# A helical minibinder against an HxlR-type helix-turn-helix protein

A lone phenylalanine stood among arginines, histidines and tyrosines at a site spanning the helices and strands of the target, an HTH hxlR-type domain-containing protein from Gammaproteobacteria. A 63-residue minibinder was varied against this protein, and each variant was made from, and compared with, the current lead. All structures and binding outcomes described here were predicted by computation rather than measured.

Target sequence: MIQVLAPKTLGQIHMLKCNLPSCGVARFLILLDGPWATLIVRELLRGPQRFSELRTSLTGISAHTLTHRLRRFEKSGLVMRTAYAETPPKVIYELTELGKSLEPILLTMNNWGQNIPDDVLRSAIVNDNEM

Starting binder sequence: MEELKRELQQFSEEDRQKFRRIAEAIRSGEIKSEDEAYEWYNYYGLGSSPKIDFFSRYLKALQ

Backbone model:
Amino acid sequence: MIQVLAPKTLGQIHMLKCNLPSCGVARFLILLDGPWATLIVRELLRGPQRFSELRTSLTGISAHTLTHRLRRFEKSGLVMRTAYAETPPKVIYELTELGKSLEPILLTMNNWGQNIPDDVLRSAIVNDNEM
Amino acid sequence: MEELKRELQQFSEEDRQKFRRIAEAIRSGEIKSEDEAYEWYNYYGLGSSPKIDFFSRYLKALQ
Repeated sequence: MIQVLAPKTLGQIHMLKCNLPSCGVARFLILLDGPWATLIVRELLRGPQRFSELRTSLTGISAHTLTHRLRRFEKSGLVMRTAYAETPPKVIYELTELGKSLEPILLTMNNWGQNIPDDVLRSAIVNDNEM
Repeated sequence: MEELKRELQQFSEEDRQKFRRIAEAIRSGEIKSEDEAYEWYNYYGLGSSPKIDFFSRYLKALQ
């Protein structure tokens, strides 16, 4: 038996290595890119949620954006979707074990953000508005 | 409505059938909002992706 994964898998692994960063922060951002990713995880850390519940708690997110992010999270193994054949249909989203492992990261992000002086945040907002 | 039907023709036959079920649910009042429409869309796991405002346009067209 070949190294079961070596010839074909080496070709696949090589292509993946060519397309994948070695930096852990960069690898993290492949999964959690964009403005809503960590906020969605934050809400799902509270427990399983329906789509409409996430829409309500994530003020300002479009239904299209939330759908797209949840599908990406499902495909990447961070979120699982459970579909119930009811009338009306019910879909529940919840974090996988991998998704739940993000909790210490979110806690650290929250602590860091809470310690930012208000004037720093106000300056950042003003600069965006000037453009 | 004519533009919405044209968008549906770009979907796979399986996806079109499920989109028609969603359209019927909107028409009947089972679906009353864009969020509900997306819940049905997500339930079906449709591979075809509508334009960003497809369901809101559909809901408005039926009112």

## G47L

Leucine replaced Gly47, in the loop between binder helices 3 and 4. The starting design had no reliable placement on the target, so the glycine had no assignable contacts. The variant ranked far better and became the current lead. Leu47 lay against target Arg71, suggesting that the arginine's hydrocarbon stem offered a nonpolar foothold. Losing glycine may also have stiffened the loop.

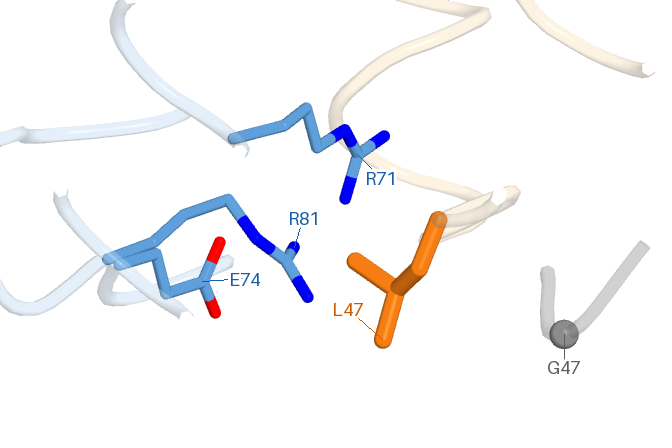
G47L is shown near target Arg71, Glu74 and Arg81, with the old binder laid onto the new pose (old side chain gray, new orange, target residues blue). Dashes in these pictures mark polar contacts in a single prediction; the discussion ignores those that don't recur across predictions.

## D53A

In binder helix 4, Asp53 hydrogen-bonded to target His64 and His68. Changing it to alanine weakened predicted binding. Ala53 only grazed His64, and a new contact between that histidine and binder Ile52 apparently could not make up for the lost hydrogen bonds.

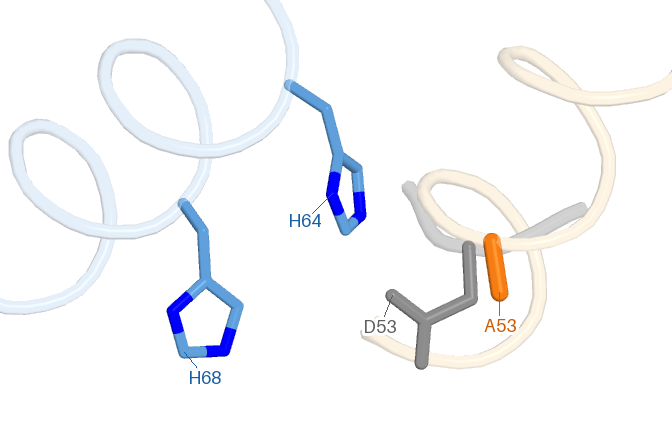
D53A is shown beside target His64 and His68.

## E39L

Leucine took the place of Glu39, which formed a salt bridge from binder helix 3 to target Arg50. The variant ranked worse. Leu39 found nonpolar contacts with target Pro89 and Val91, but the bridge was gone, as was another between binder Glu34 and target Arg55. Charge pairing seemed to be worth more here than added packing.

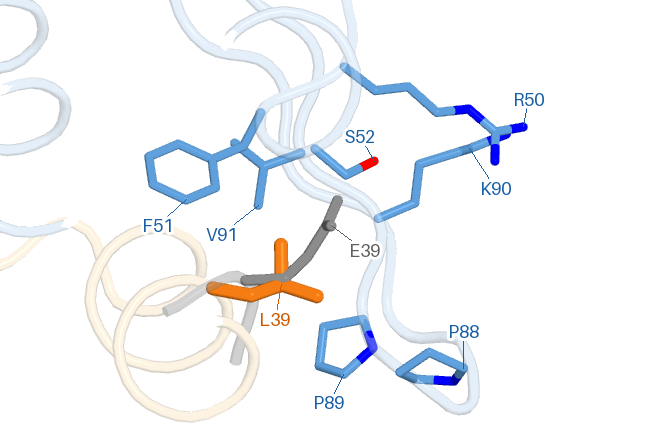
E39L appears with target Arg50, Phe51, Pro89 and Val91.

## Y38F/L47S

Binder Tyr38, resting against target Phe51, Ala63, His64 and Thr67, became phenylalanine, while Leu47, against target Arg71, became serine. The pair was expected to hurt binding. Phe38 kept the tyrosine's partners, whereas Ser47 hardly reached Arg71, and binder Ile52 lost contact with that arginine too. This pointed toward the loss of leucine, although neither substitution was tested alone.

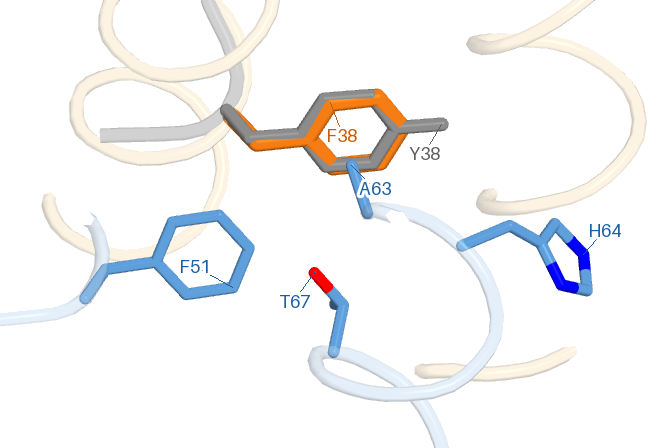
Y38F is drawn among target Phe51, Ala63, His64 and Thr67.

## W40Y/Y43I

In binder helix 3, Trp40 became tyrosine and Tyr43 became isoleucine. Both had touched target Pro89, and Tyr43 had also covered target Ala83, Tyr84 and Ala85. Predicted binding was far weaker, and the binder could no longer be placed reliably. Broad rings may suit this strand-and-loop surface, but the two effects could not be separated.

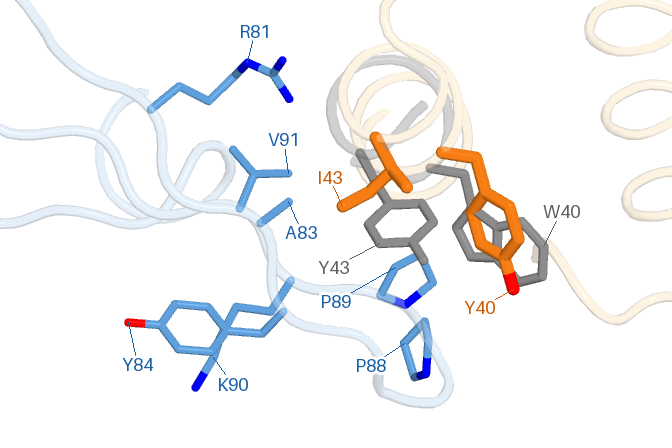
W40Y and Y43I are shown near target Ala83, Tyr84 and Pro89.

## Y38M

Methionine replaced binder Tyr38, the helix 3 ring lying on target Phe51, Ala63, His64 and Thr67. This variant ranked far worse, with no dependable model of the complex. Hydrophobicity alone appeared insufficient, probably because a flexible chain cannot supply the flat, rigid face of a ring.

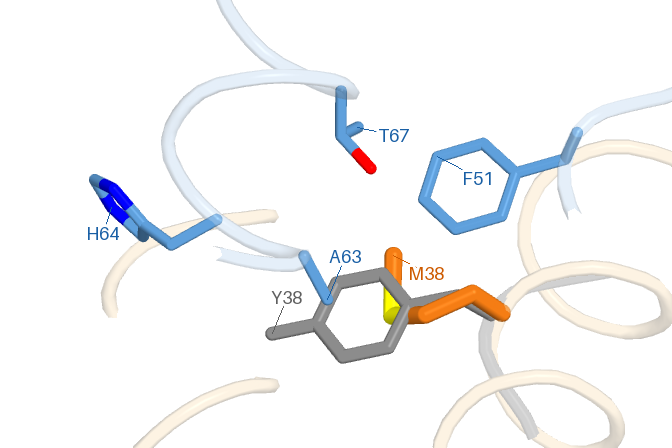
Y38M appears beside target Phe51, Ala63, His64 and Thr67.

## D35Y

Asp35, in binder helix 3, formed a salt bridge with target Arg55. With tyrosine there, predicted binding was weaker. The ring touched target Phe51, Arg55, Ser62 and Ala63, and the residue hydrogen-bonded to the target backbone at Ile61 and Ala63. However, Arg55 lost its bridges to binder positions 34 and 35, which likely outweighed the broader contact.

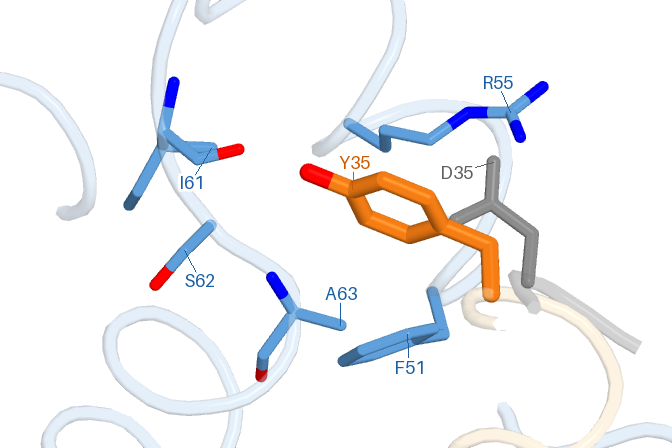
D35Y is shown with target Phe51, Arg55, Ile61, Ser62 and Ala63.

## L46V/D53N

Valine replaced binder Leu46, a loop residue with no lasting target contact, and asparagine replaced Asp53, the partner of target His64 and His68. The combination ranked worse. Val46 stayed off the target, and Asn53 bonded only to His64. As with alanine, the result suggested that the histidines favored a carboxylate, though valine may have contributed.

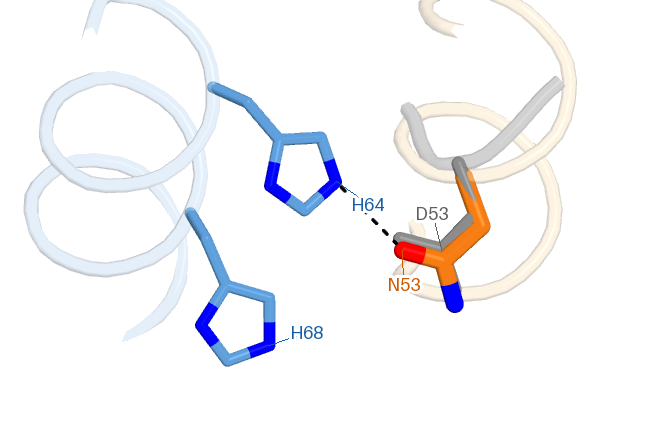
D53N is drawn next to target His64 and His68.

## E39Y/Y43H

Binder Glu39, paired with target Arg50, became tyrosine, and Tyr43, spread over target Ala83, Tyr84, Ala85 and Pro89, became histidine. Together they were expected to hurt binding severely. No trustworthy pose emerged, so new contacts were unknown. Removing a charge while shrinking a ring may have loosened neighboring attachments at once.

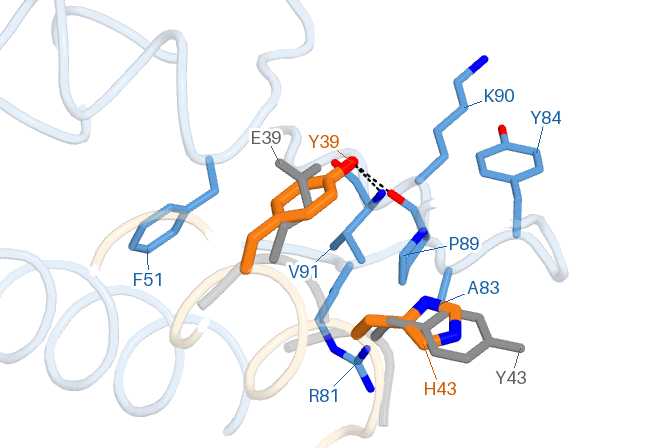
E39Y and Y43H appear near target Phe51, Ala83, Tyr84, Pro89 and Val91.

## L46M

Binder Leu46, which made no persistent contact from its place in the loop, was changed to methionine. Predicted binding was essentially unchanged, and the current lead was retained. Met46 also stayed clear of the target, consistent with a position outside the interface.

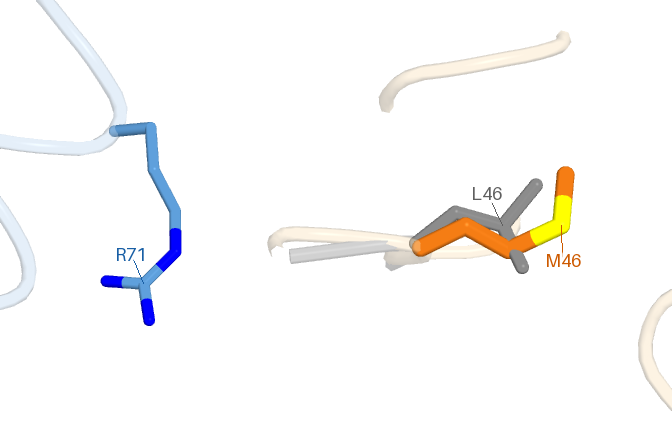
L46M is shown with target Arg71.

## E39S

Serine replaced binder Glu39, the salt-bridge partner of target Arg50. The variant ranked worse. Ser39 merely brushed target Phe51 and Val91. Since a small polar residue and leucine had each fallen short, the position probably needed glutamate's charge and reach.

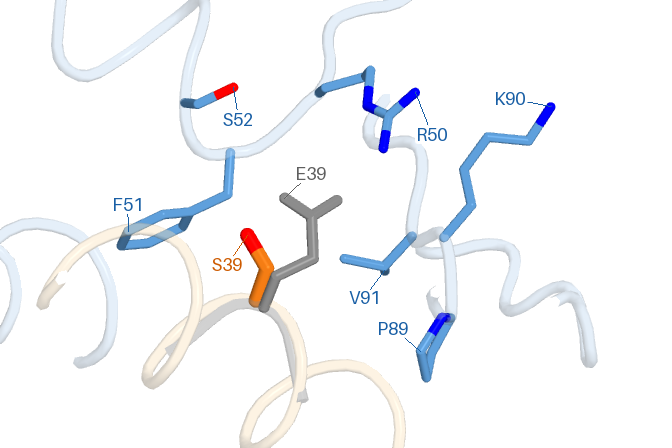
E39S is drawn near target Arg50, Phe51 and Val91.

## N42G/P50E

Asn42 in binder helix 3 became glycine, and Pro50 in helix 4 became glutamate. The asparagine had hydrogen-bonded to target Tyr93 and, through its backbone, to target Arg81; the proline had no regular partner. Predicted binding was stronger, making this variant the current lead.

Gly42 kept the backbone bond, and Glu50 remained off the target. Binder Asp35 gained contact with target Ser52, as did binder Glu39 with target Val91. Removing a side chain may have let helix 3 settle closer, but the share of each substitution was unresolved.

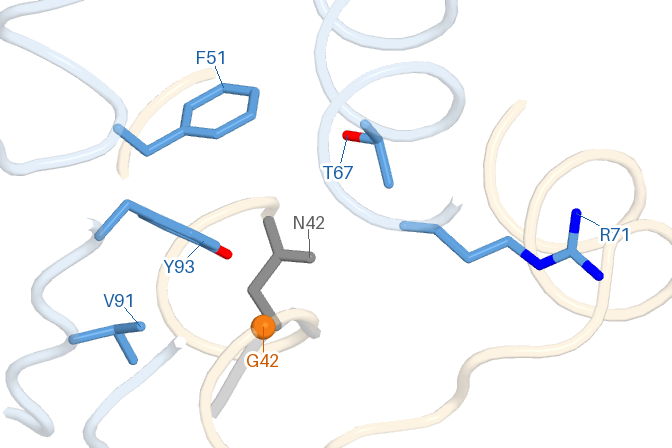
N42G appears among target Phe51, Thr67, Arg71, Val91 and Tyr93.

## Y38W/Y41L

Tryptophan replaced binder Tyr38, on target Phe51, Ala63, His64 and Thr67, and leucine replaced Tyr41, which met Thr67 from one helical turn away. The variant ranked better and was carried forward as the current lead. Trp38 kept the same partners, Leu41 scarcely reached Thr67, and binder Leu47 gained contact with target Arg81. The larger ring may have covered its patch more fully while the smaller neighbor made room.

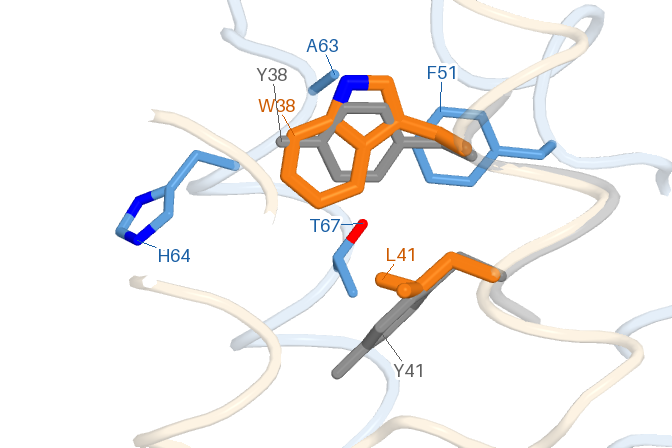
Y38W and Y41L are shown against target Phe51, Ala63, His64 and Thr67.

## I52T

Ile52, in binder helix 4, nestled against target Thr67, His68 and Arg71. Threonine in its place made predicted binding far weaker. Thr52 had only glancing contact with target His64 and Thr67, and binder Ser49, Asp53 and Ser56 lost interactions with target Arg71, His68 and His64, respectively. Isoleucine's nonpolar bulk seemed to seat the helix so that its polar neighbors could engage.

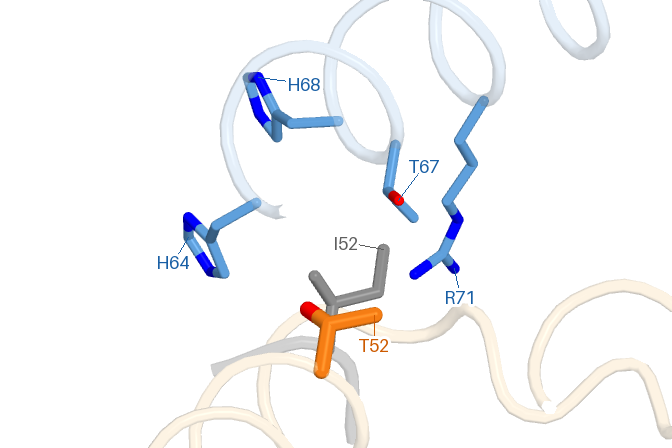
I52T is drawn with target His64, Thr67, His68 and Arg71.

## S49D/S56R

In binder helix 4, Ser49, hydrogen-bonded to target Arg71, became aspartate, and Ser56, touching target His64, became arginine. These substitutions were expected to help, and the variant became the current lead. Asp49 lay against target His68 and hydrogen-bonded to it, while Arg56 kept the His64 contact. Target Arg71 gained contact with binder Leu47 and lost it with Ile52. Fuller engagement of the histidines was a plausible reason, attributable only to the pair.

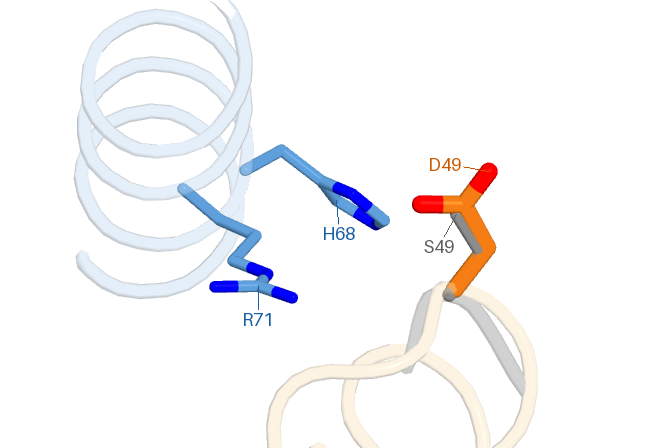
S49D appears beside target His68 and Arg71.

## L47H/D53Y

Binder Leu47, lying against target Arg71 and Arg81, became histidine, and Asp53, bonded to target His64 and His68, became tyrosine. The variant ranked far worse. His47 still touched the arginines and added hydrogen bonds, but Tyr53 found no stable partner. Loss of the aspartate fitted the earlier results at position 53, although a polar ring at 47 may also have carried a cost.

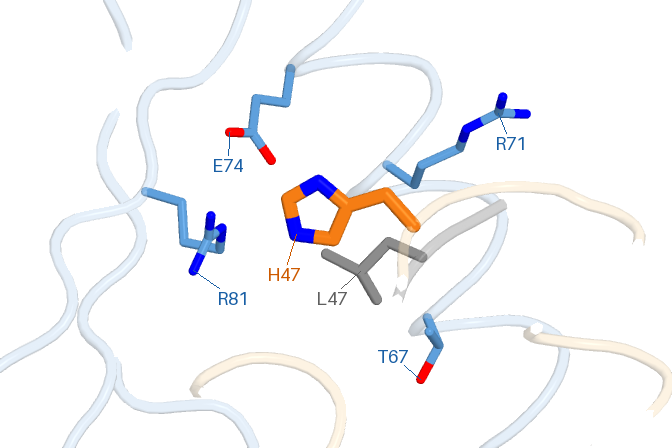
L47H is shown near target Thr67, Arg71, Glu74 and Arg81.

## G42R/Y43E

Arginine replaced binder Gly42, whose backbone bonded to target Arg81, and glutamate replaced Tyr43, on target Ala83, Tyr84, Ala85 and Pro89. Predicted binding became much weaker, and no reliable complex was obtained. The arginine may have crowded an already positive surface, and glutamate was probably a poor substitute for a ring over alanine and proline.

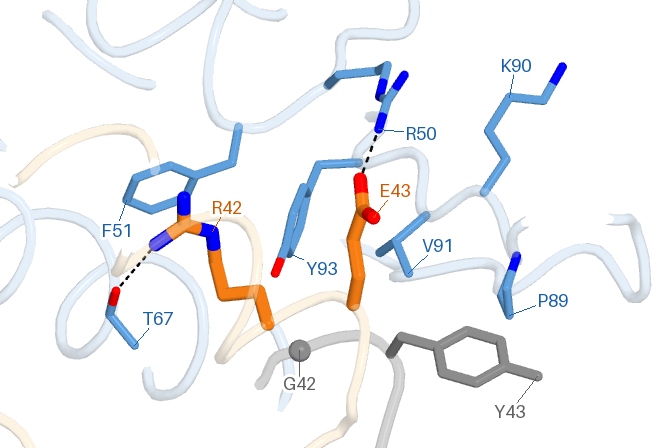
G42R and Y43E are drawn with target Arg50, Phe51, Pro89, Val91 and Tyr93.

## W38F/G42N

Binder Trp38, spanning target Phe51, Ala63, His64 and Thr67, became phenylalanine, and Gly42, with its backbone bond to target Arg81, reverted to asparagine. The result ranked far worse. The binder shifted, and Phe38 retained only Phe51 and Ala63. Asn42 added hydrogen bonds to target Arg81 and Tyr93 and touched target Val91, which binder Glu39 lost. A smaller ring together with a larger residue at 42 may have unseated helix 3.

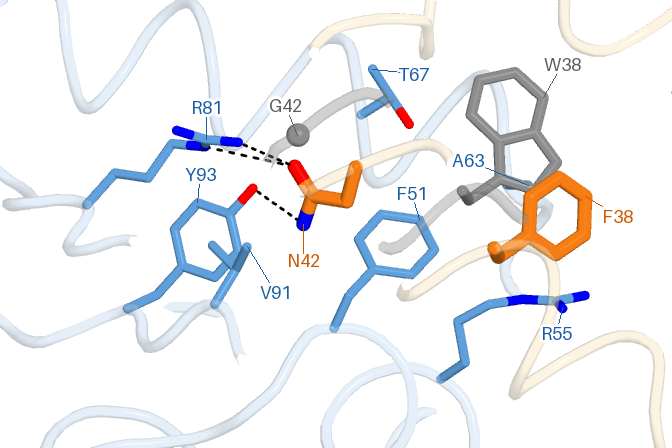
W38F and G42N appear with target Phe51, Ala63, Arg81, Val91 and Tyr93.

## W38Y/Y43F

Binder Trp38, on the patch around target Phe51, returned to tyrosine, and Tyr43, on the patch around target Pro89, became phenylalanine. The change was expected to hurt. Both rings kept their partners, so the contacts did not explain the result. The smaller ring at 38 or the missing hydroxyl at 43 could have been responsible.

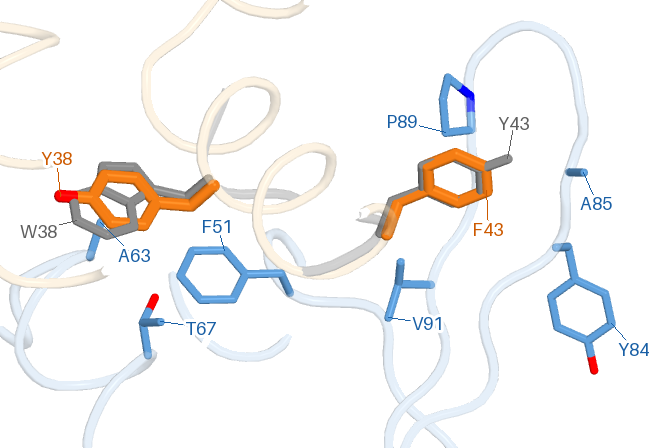
W38Y and Y43F are shown with target Phe51, Ala63, Thr67, Tyr84, Ala85 and Pro89.

## The resulting design

The best design was the variant that introduced S49D/S56R, carrying Y38W/Y41L/N42G/G47L/S49D/P50E/S56R in all. It ranked far better than the start, and its interface was predicted with confidence.

Final binder sequence: MEELKRELQQFSEEDRQKFRRIAEAIRSGEIKSEDEAWEWLGYYGLLSDEKIDFFRRYLKALQ

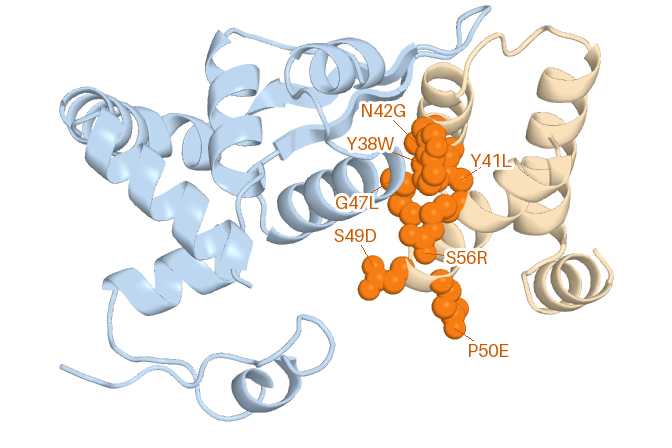
The whole final complex is shown with the target pale blue, the binder pale orange and the side chains that differ from the start as orange spheres.

## What the target favored

The predictions favored a binder with nonpolar anchors at positions 38, 47 and 52. These were a large aromatic ring on target Phe51, Ala63, His64 and Thr67, a leucine along target Arg71 and Arg81, and an isoleucine against target Thr67 and His68. Binder Trp40 and Tyr43 covered the surface around target Pro89. Every variant that altered Tyr43 ranked lower, although none altered it alone.

Around these anchors, the models preferred acidic binder residues: Glu34 and Asp35 for target Arg55, Glu39 for target Arg50, and Asp53 for target His64 and His68. Tryptophan at binder position 38, glycine at 42 and aspartate at 49 were each favored as part of a pair.

The predictions argued against methionine at binder position 38, a smaller polar residue at 52 and glycine at 47, and less directly against bulk at 42. They also disfavored trading the carboxylates at 35, 39 or 53 for neutral side chains, even when the replacement touched more of the target.